Q: The target is a ubiquinol-cytochrome C chaperone from a Rhodospirillaceae bacterium: MTLLDRFSTIFDKDRRRNRASAGALYACIVAAARHEHFYRVRGVPDTLDGRFELLALHVVLVCRRLAAEGPAGAAAGQHLFDVMIEDLDMNLRELGVNDPSLGRRVKEMARAFYGRCGAYAAALDGGDRPALEGAVARNLYGTLDPAPANVTWAADYIEAVAGALDRLSLPAVAAADIRFPEPGS

The starting nanobody, numbered sequentially rather than by an antibody scheme, is: QVQLQESGGGLVQAGGSLTLSCAVSGLTDSDDAVGWFRQAPGKEREFVAAIRLGSGTTYYTDSVKGRFTISRDNAKNTVFLQMNSLKPEDTAVYYCAALEGAFGNGGYYENEYDYWGQGTQVTVSS

Here is the predicted structure of the unmutated complex.
Amino acid sequence: MTLLDRFSTIFDKDRRRNRASAGALYACIVAAARHEHFYRVRGVPDTLDGRFELLALHVVLVCRRLAAEGPAGAAAGQHLFDVMIEDLDMNLRELGVNDPSLGRRVKEMARAFYGRCGAYAAALDGGDRPALEGAVARNLYGTLDPAPANVTWAADYIEAVAGALDRLSLPAVAAADIRFPEPGS
Amino acid sequence: QVQLQESGGGLVQAGGSLTLSCAVSGLTDSDDAVGWFRQAPGKEREFVAAIRLGSGTTYYTDSVKGRFTISRDNAKNTVFLQMNSLKPEDTAVYYCAALEGAFGNGGYYENEYDYWGQGTQVTVSS
């Protein structure tokens, strides 16, 4: 084995391990975002739109936590985002959306996700509870006019998730050693 | 290619009404949306209302619910903002904006919108 082959193997292993770690993290996030409580009890629509909003919410919270850890955290966040986009792209293909415009739809998904990042992060960073509840009502419920108790509950859940993430080390988050607060407990 | 032109702004007394129009060209009707934003002097531009062109679903910021109505004339590709019970706090430059390909419950955030009109002034006197 030449020195070049050894370096190539080392770099490939690190990249594969980082992608596998991001995949595990994403799977953990998806499991949390798909919890029945959001749909059955709190009235988030179990539709493509509602599923996207809950997924985006959880990814935003994890990416916000990762960004607090400097360049290594930012890189982990980018890998997580890439895995999410890959998954959403596959879901669209399974629904029969398989045409030349798919690259444009990926850009549209990224822009939509970025909008949620701004809304949730700004509210949490500023301690602005009314802004957080406004973002919840708009993003999770859209035009449904949810009961105020459901909006309050969701905002409490978001703060609990953010708090739980703040107490975890970067290695724990990157290793998908995350226990999201159980909805309904 | 997408072009937006607002009209209908002006001066109106508090309690009065105005209708803004946005002539839209170059959009497909699938997942696209048209929205209204406003910017008061010294303030950030803020969301007012939006309509999904395919479904006709409408969205409003809380401060205008029950007073403003967004609608579309499909035959003329025109989006309207009917503003009733106007207050001095509604004074702003109003912008029409277009969003290609909304996801989720999108259309609330300025950074989702690709195309913007020139703006039309609405002034509500007390």

A: All structures and binding outcomes here are computed predictions, not assay measurements.

Q: The first round makes T57E in CDR2, with G104L and D114Y in CDR3. T57 grazes target T143, G104 brushes target D49, F52, E53 and R116, and D114 salt-bridges target R111. Which way is affinity predicted to shift?

A: Sharply downward, with no reliable pose. Tyrosine cannot keep the salt bridge and leucine may crowd the glycine's spot, but their effects cannot be separated.

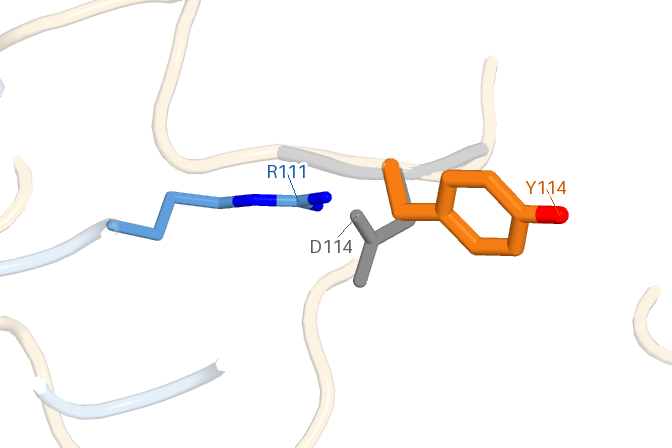
D114Y near target R111, with the variant laid onto the earlier pose, the old side chain gray, the new orange and target residues blue. These views use one predicted model apiece and draw its polar contacts as dashes; the description keeps to bonds found in a majority of the models.

Q: Next is Y108E in CDR3, where the tyrosine rests against target R138. Might this variant be expected to bind more poorly?

A: Yes, poorer binding is expected, and its placement is uncertain. Glutamate could pair with arginine in principle, but R138 seems to prefer a broad aromatic face.

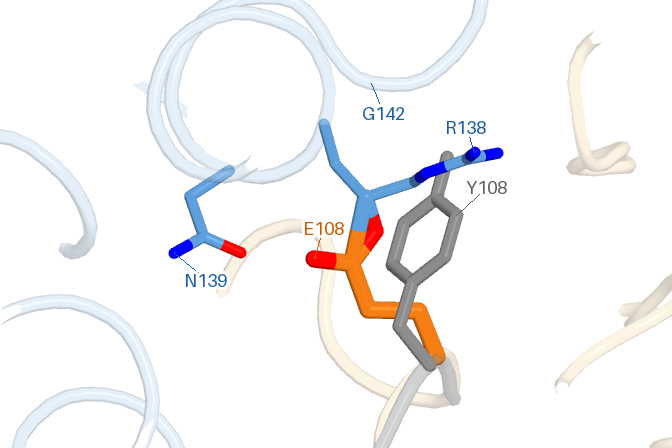
Y108E with target R138, N139 and G142.

Q: Take N105V and N111T in CDR3. N105 hydrogen-bonds to target E53 through its own backbone and to the backbone of target N139, and packs against target G142. N111 skims target R111, Y114 and G115. Is predicted binding diminished?

A: Yes, greatly, and no dependable pose emerges. Valine lacks asparagine's hydrogen-bonding amide, which may matter, though N111T could contribute.

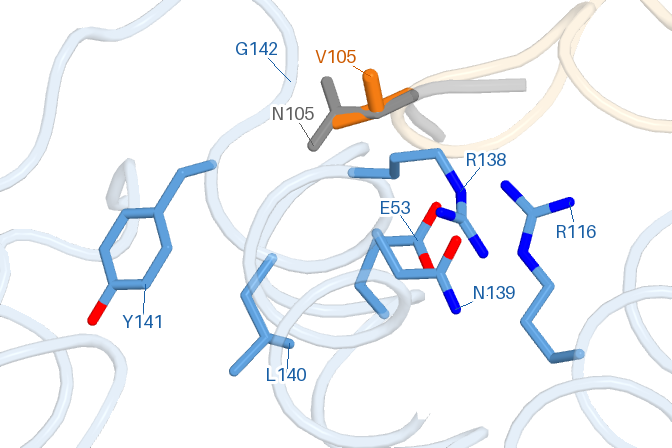
N105V with target E53, R116 and R138 through G142.

Q: What does G104F alone, at the glycine beside target D49, F52, E53 and R116, predict for engagement?

A: Probably much weaker engagement, without a settled pose. The loop likely needs glycine's small size or backbone flexibility here, which would fit the G104L round too.

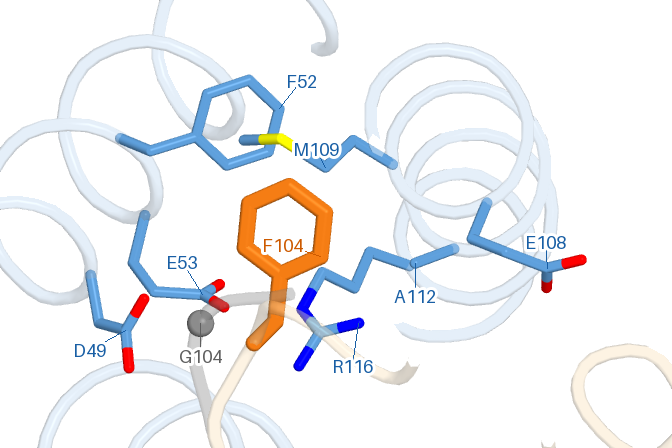
G104F amid target D49, F52, E53 and R116.

Q: Now T58F in CDR2 joins D114E. T58 hardly reaches target T143, while D114 pairs with target R111. Is the predicted effect on affinity enhancing, neutral or detrimental?

A: Enhancing, so both edits enter the best design so far. F58 still only grazes T143, while E114 salt-bridges target K107 as well as R111. The extra pairing may help, but neither edit is tested alone.

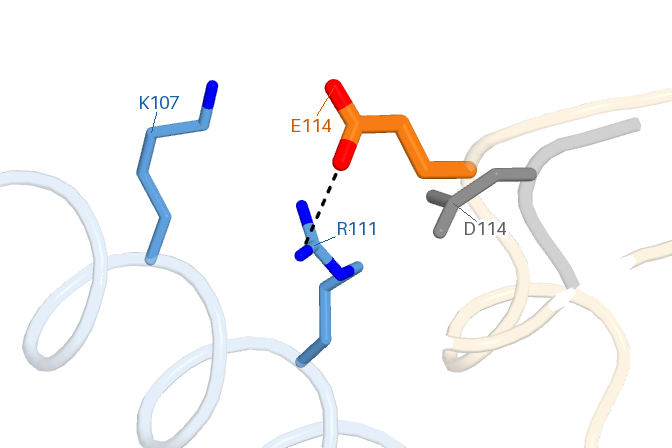
D114E with target K107 and R111.

Q: In CDR3, E112 salt-bridges target R116 and makes a backbone hydrogen bond to target R111. Where does E112R send predicted affinity?

A: Steeply downward, and the pose becomes unreliable. Reversing the charge puts an arginine among the target's arginines, probably turning attraction into repulsion.

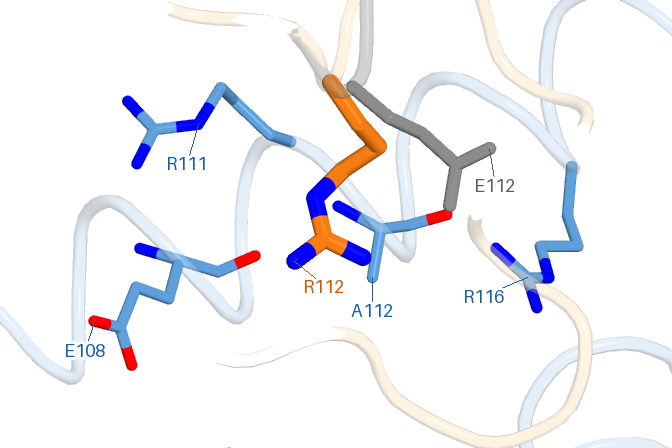
E112R, laid onto the earlier pose, near target E108, R111, A112 and R116.

Q: N111I replaces the asparagine that lightly touches target R111, Y114 and G115. Should binding be poorer?

A: No, it is predicted to improve, and N111I joins the best design so far. Isoleucine packs against target Y114, whose ring likely suits a nonpolar neighbor better than an amide.

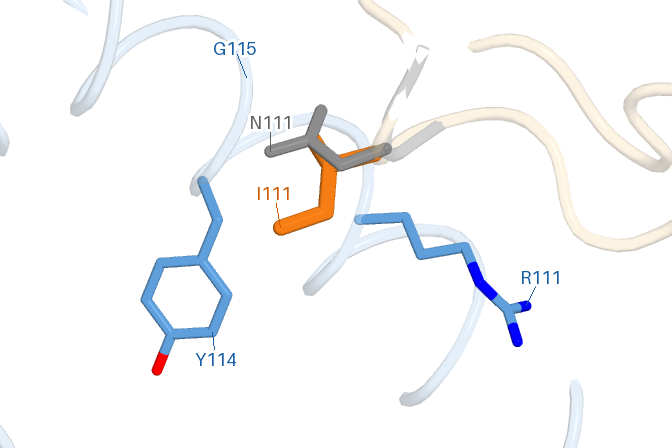
N111I with target R111, Y114 and G115.

Q: E112D shortens the acid that pairs with target R116. Does modelled binding diminish?

A: Yes, it does. D112 only brushes target R111, A112, G115 and R116, and its salt bridge is gone. Elsewhere, G104's backbone gains a hydrogen bond to target D49 and E114 recovers a bridge to target K107, apparently without compensating. Reach seems to matter as well as charge.

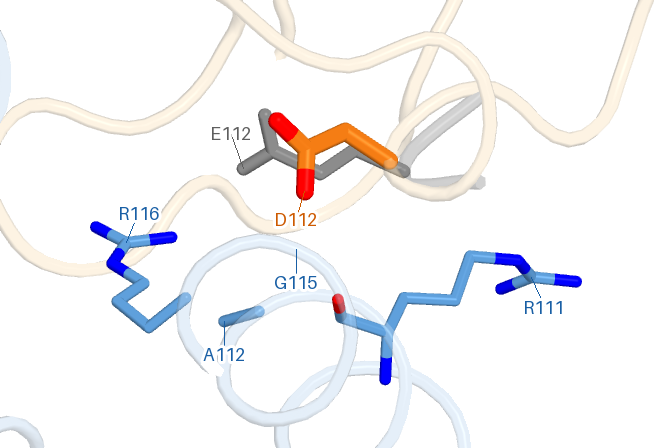
E112D with target R111, A112, G115 and R116.

Q: Consider F58W with Y109Q. F58 skims target T143; Y109, in CDR3, packs against target G115, A119 and N139 and hydrogen-bonds to N139. What is the predicted consequence for engagement?

A: Probably weaker engagement. W58 remains peripheral, and Q109 keeps only the G115 contact. Despite small gains nearby, losing the ring's coverage and hydrogen bond is the likelier cause, though unproven.

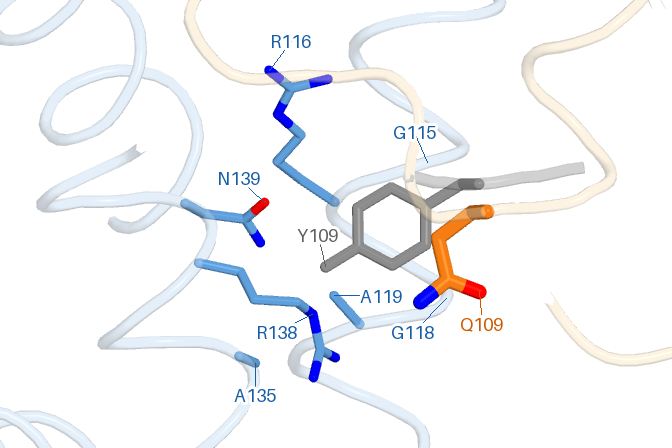
Y109Q with target G115, A119, R138 and N139.

Q: This round combines E100K, Y109L and I111E, all in CDR3. E100 grazes target R104 and E108, Y109 lies across target G115, A119 and N139, and I111 meets target Y114. How would the predicted effect on affinity be classed?

A: Strongly detrimental. None of the new residues holds a stable contact with the target. Losing the tyrosine, charging a nonpolar contact and putting lysine near R104 could each contribute.

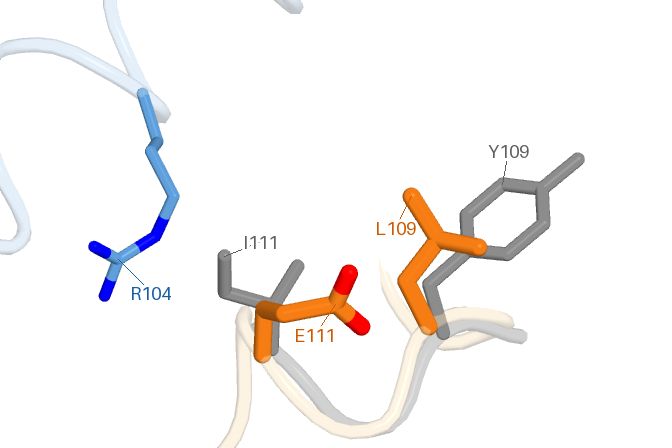
Y109L and I111E, with the old binder laid onto the new pose and target R104 drawn.

Q: Also in CDR3 come G101A, G107P and E114D. G101 barely meets target E108, G107 has no lasting contact, and E114 pairs with target R111. Which direction is predicted for affinity?

A: Upward, and all three pass into the best design so far. A101 packs against target R105, and D114 bridges target K107 and R111. P107 makes no lasting contact but may stiffen the loop. In CDR1, D29 and D31 gain salt bridges to R105. Binder L99 now meets target E108, while F103 loses packing with target L92, E108 and A112. The interface shifts broadly, so no single edit earns the credit.

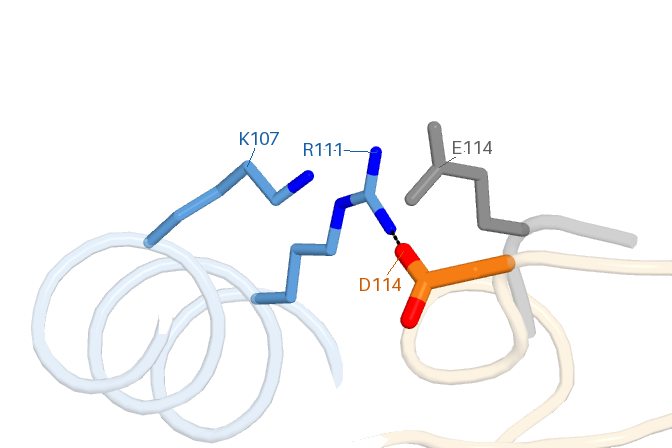
E114D with target K107 and R111.

Q: Next are F58Q and L99R. F58 sits at the fringe of target T143, and L99, in CDR3, packs against target E108. Might poorer binding be expected?

A: Yes, much poorer. Q58 stays at the fringe, and R99 finds no stable partner despite the nearby glutamate. D29 loses its bridges to target R104 and R105, and D31 its bridge to R105. Added positive charge may disturb this basic patch, though F58Q could share responsibility.

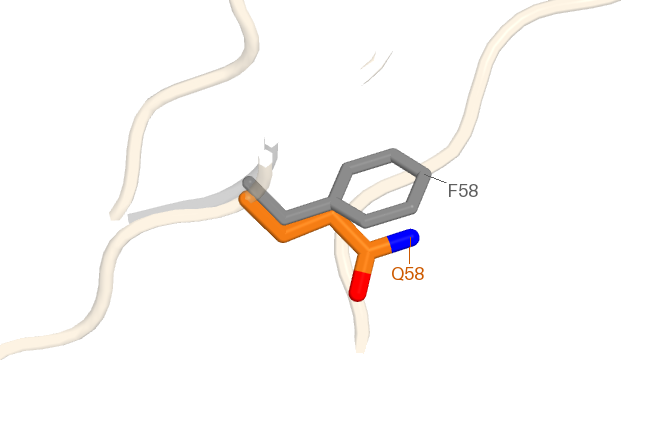
F58Q, with no target residue close enough to draw.

Q: G104D comes with E112V. G104's backbone hydrogen-bonds to target D49. E112 bridges target R116 and packs against target A112 and the like-charged E108. Is binding predicted to diminish?

A: Yes, severely, with no trustworthy pose. Aspartate would crowd the acidic D49 and E53, and valine cannot form a salt bridge. Either might suffice, judging by earlier edits at these positions.

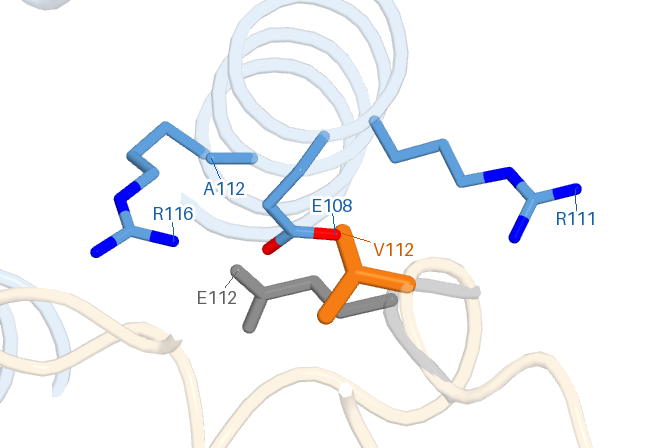
E112V, laid onto the earlier pose, near target E108, R111, A112 and R116.

Q: F103W, Y108R and Y109G change CDR3 aromatics. F103 nestles against target L48, F52 and M109, and Y108 against target R138. Y109 covers target G115, R116, A119 and N139, hydrogen-bonding to R138 and N139. What follows for predicted engagement?

A: Probably far weaker engagement, and the binder cannot be placed reliably. Arginine would face another arginine, and glycine removes a broad contact. Tryptophan may be too large, but this combination cannot show that.

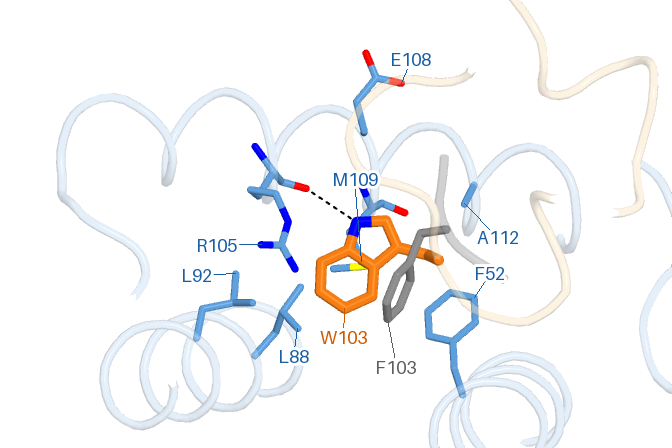
F103W among target F52, L88, L92 and M109.

Q: A101D and I111N replace the alanine against target R105 and the isoleucine against target Y114. Enhancing, neutral or detrimental for predicted affinity?

A: Strongly detrimental. D101 bridges target R104 and R105, E100 also bridges R104, and N111 hydrogen-bonds to the backbone of target R111. However, the Y114 packing goes, as do D29's bridge to R104 and Y109's hydrogen bond to target R138. Giving up isoleucine probably hurts, but the contacts do not explain so large a drop.

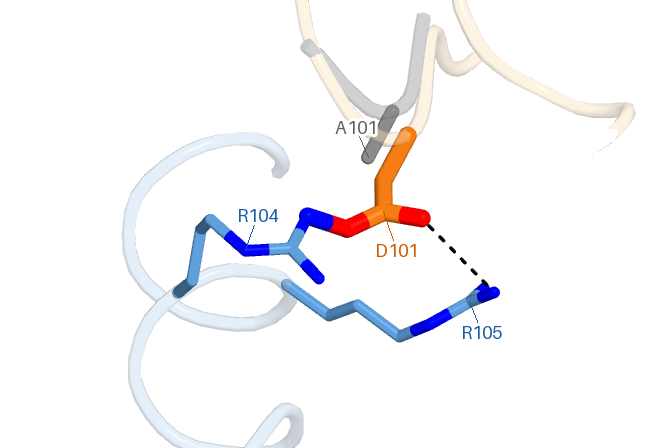
A101D with target R104 and R105.

Q: Which design is best overall?

A: The one from the G101A, G107P and E114D round, predicted to bind far better than the start, with a confidently modelled interface. It carries T58F, G101A, G107P and N111I, with position 114 back to aspartate: QVQLQESGGGLVQAGGSLTLSCAVSGLTDSDDAVGWFRQAPGKEREFVAAIRLGSGTFYYTDSVKGRFTISRDNAKNTVFLQMNSLKPEDTAVYYCAALEAAFGNGPYYEIEYDYWGQGTQVTVSS

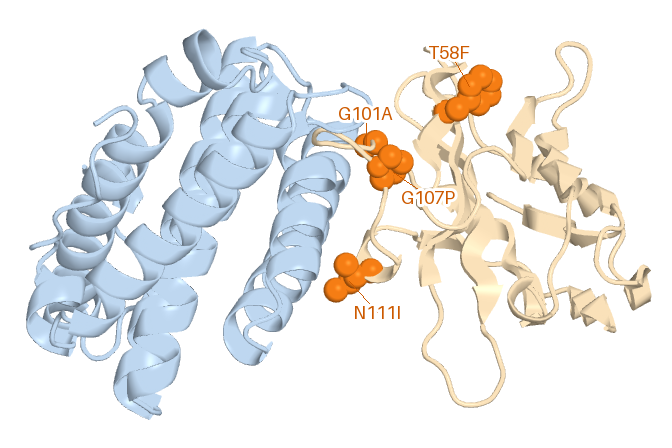
The final complex, with the target pale blue, the binder pale orange and side chains that differ from the start as orange spheres.

Q: What does this target want from a binder?

A: The predictions favor a CDR3 that combines nonpolar packing with well-placed acids. Single edits support glycine at binder position 104 beside target D49, tyrosine at 108 against target R138, isoleucine at 111 against target Y114, and glutamate at 112, long enough to reach target R116.

Contacts and combined edits suggest the rest: F103 against target L48, F52 and M109; N105 hydrogen-bonding to the backbone of target N139 and L140; and Y109 spanning target G115, A119 and N139. Nonpolar L99 and A101 suit the surface at target E108 and R105. Acids at binder positions 29, 31 and 114 complement target R104, R105, K107 and R111.

The predictions disfavor bulk at 104, a shorter or positive side chain at 112, and replacing either contact tyrosine. Extra salt bridges alone do not guarantee better predicted binding, especially when packing is lost.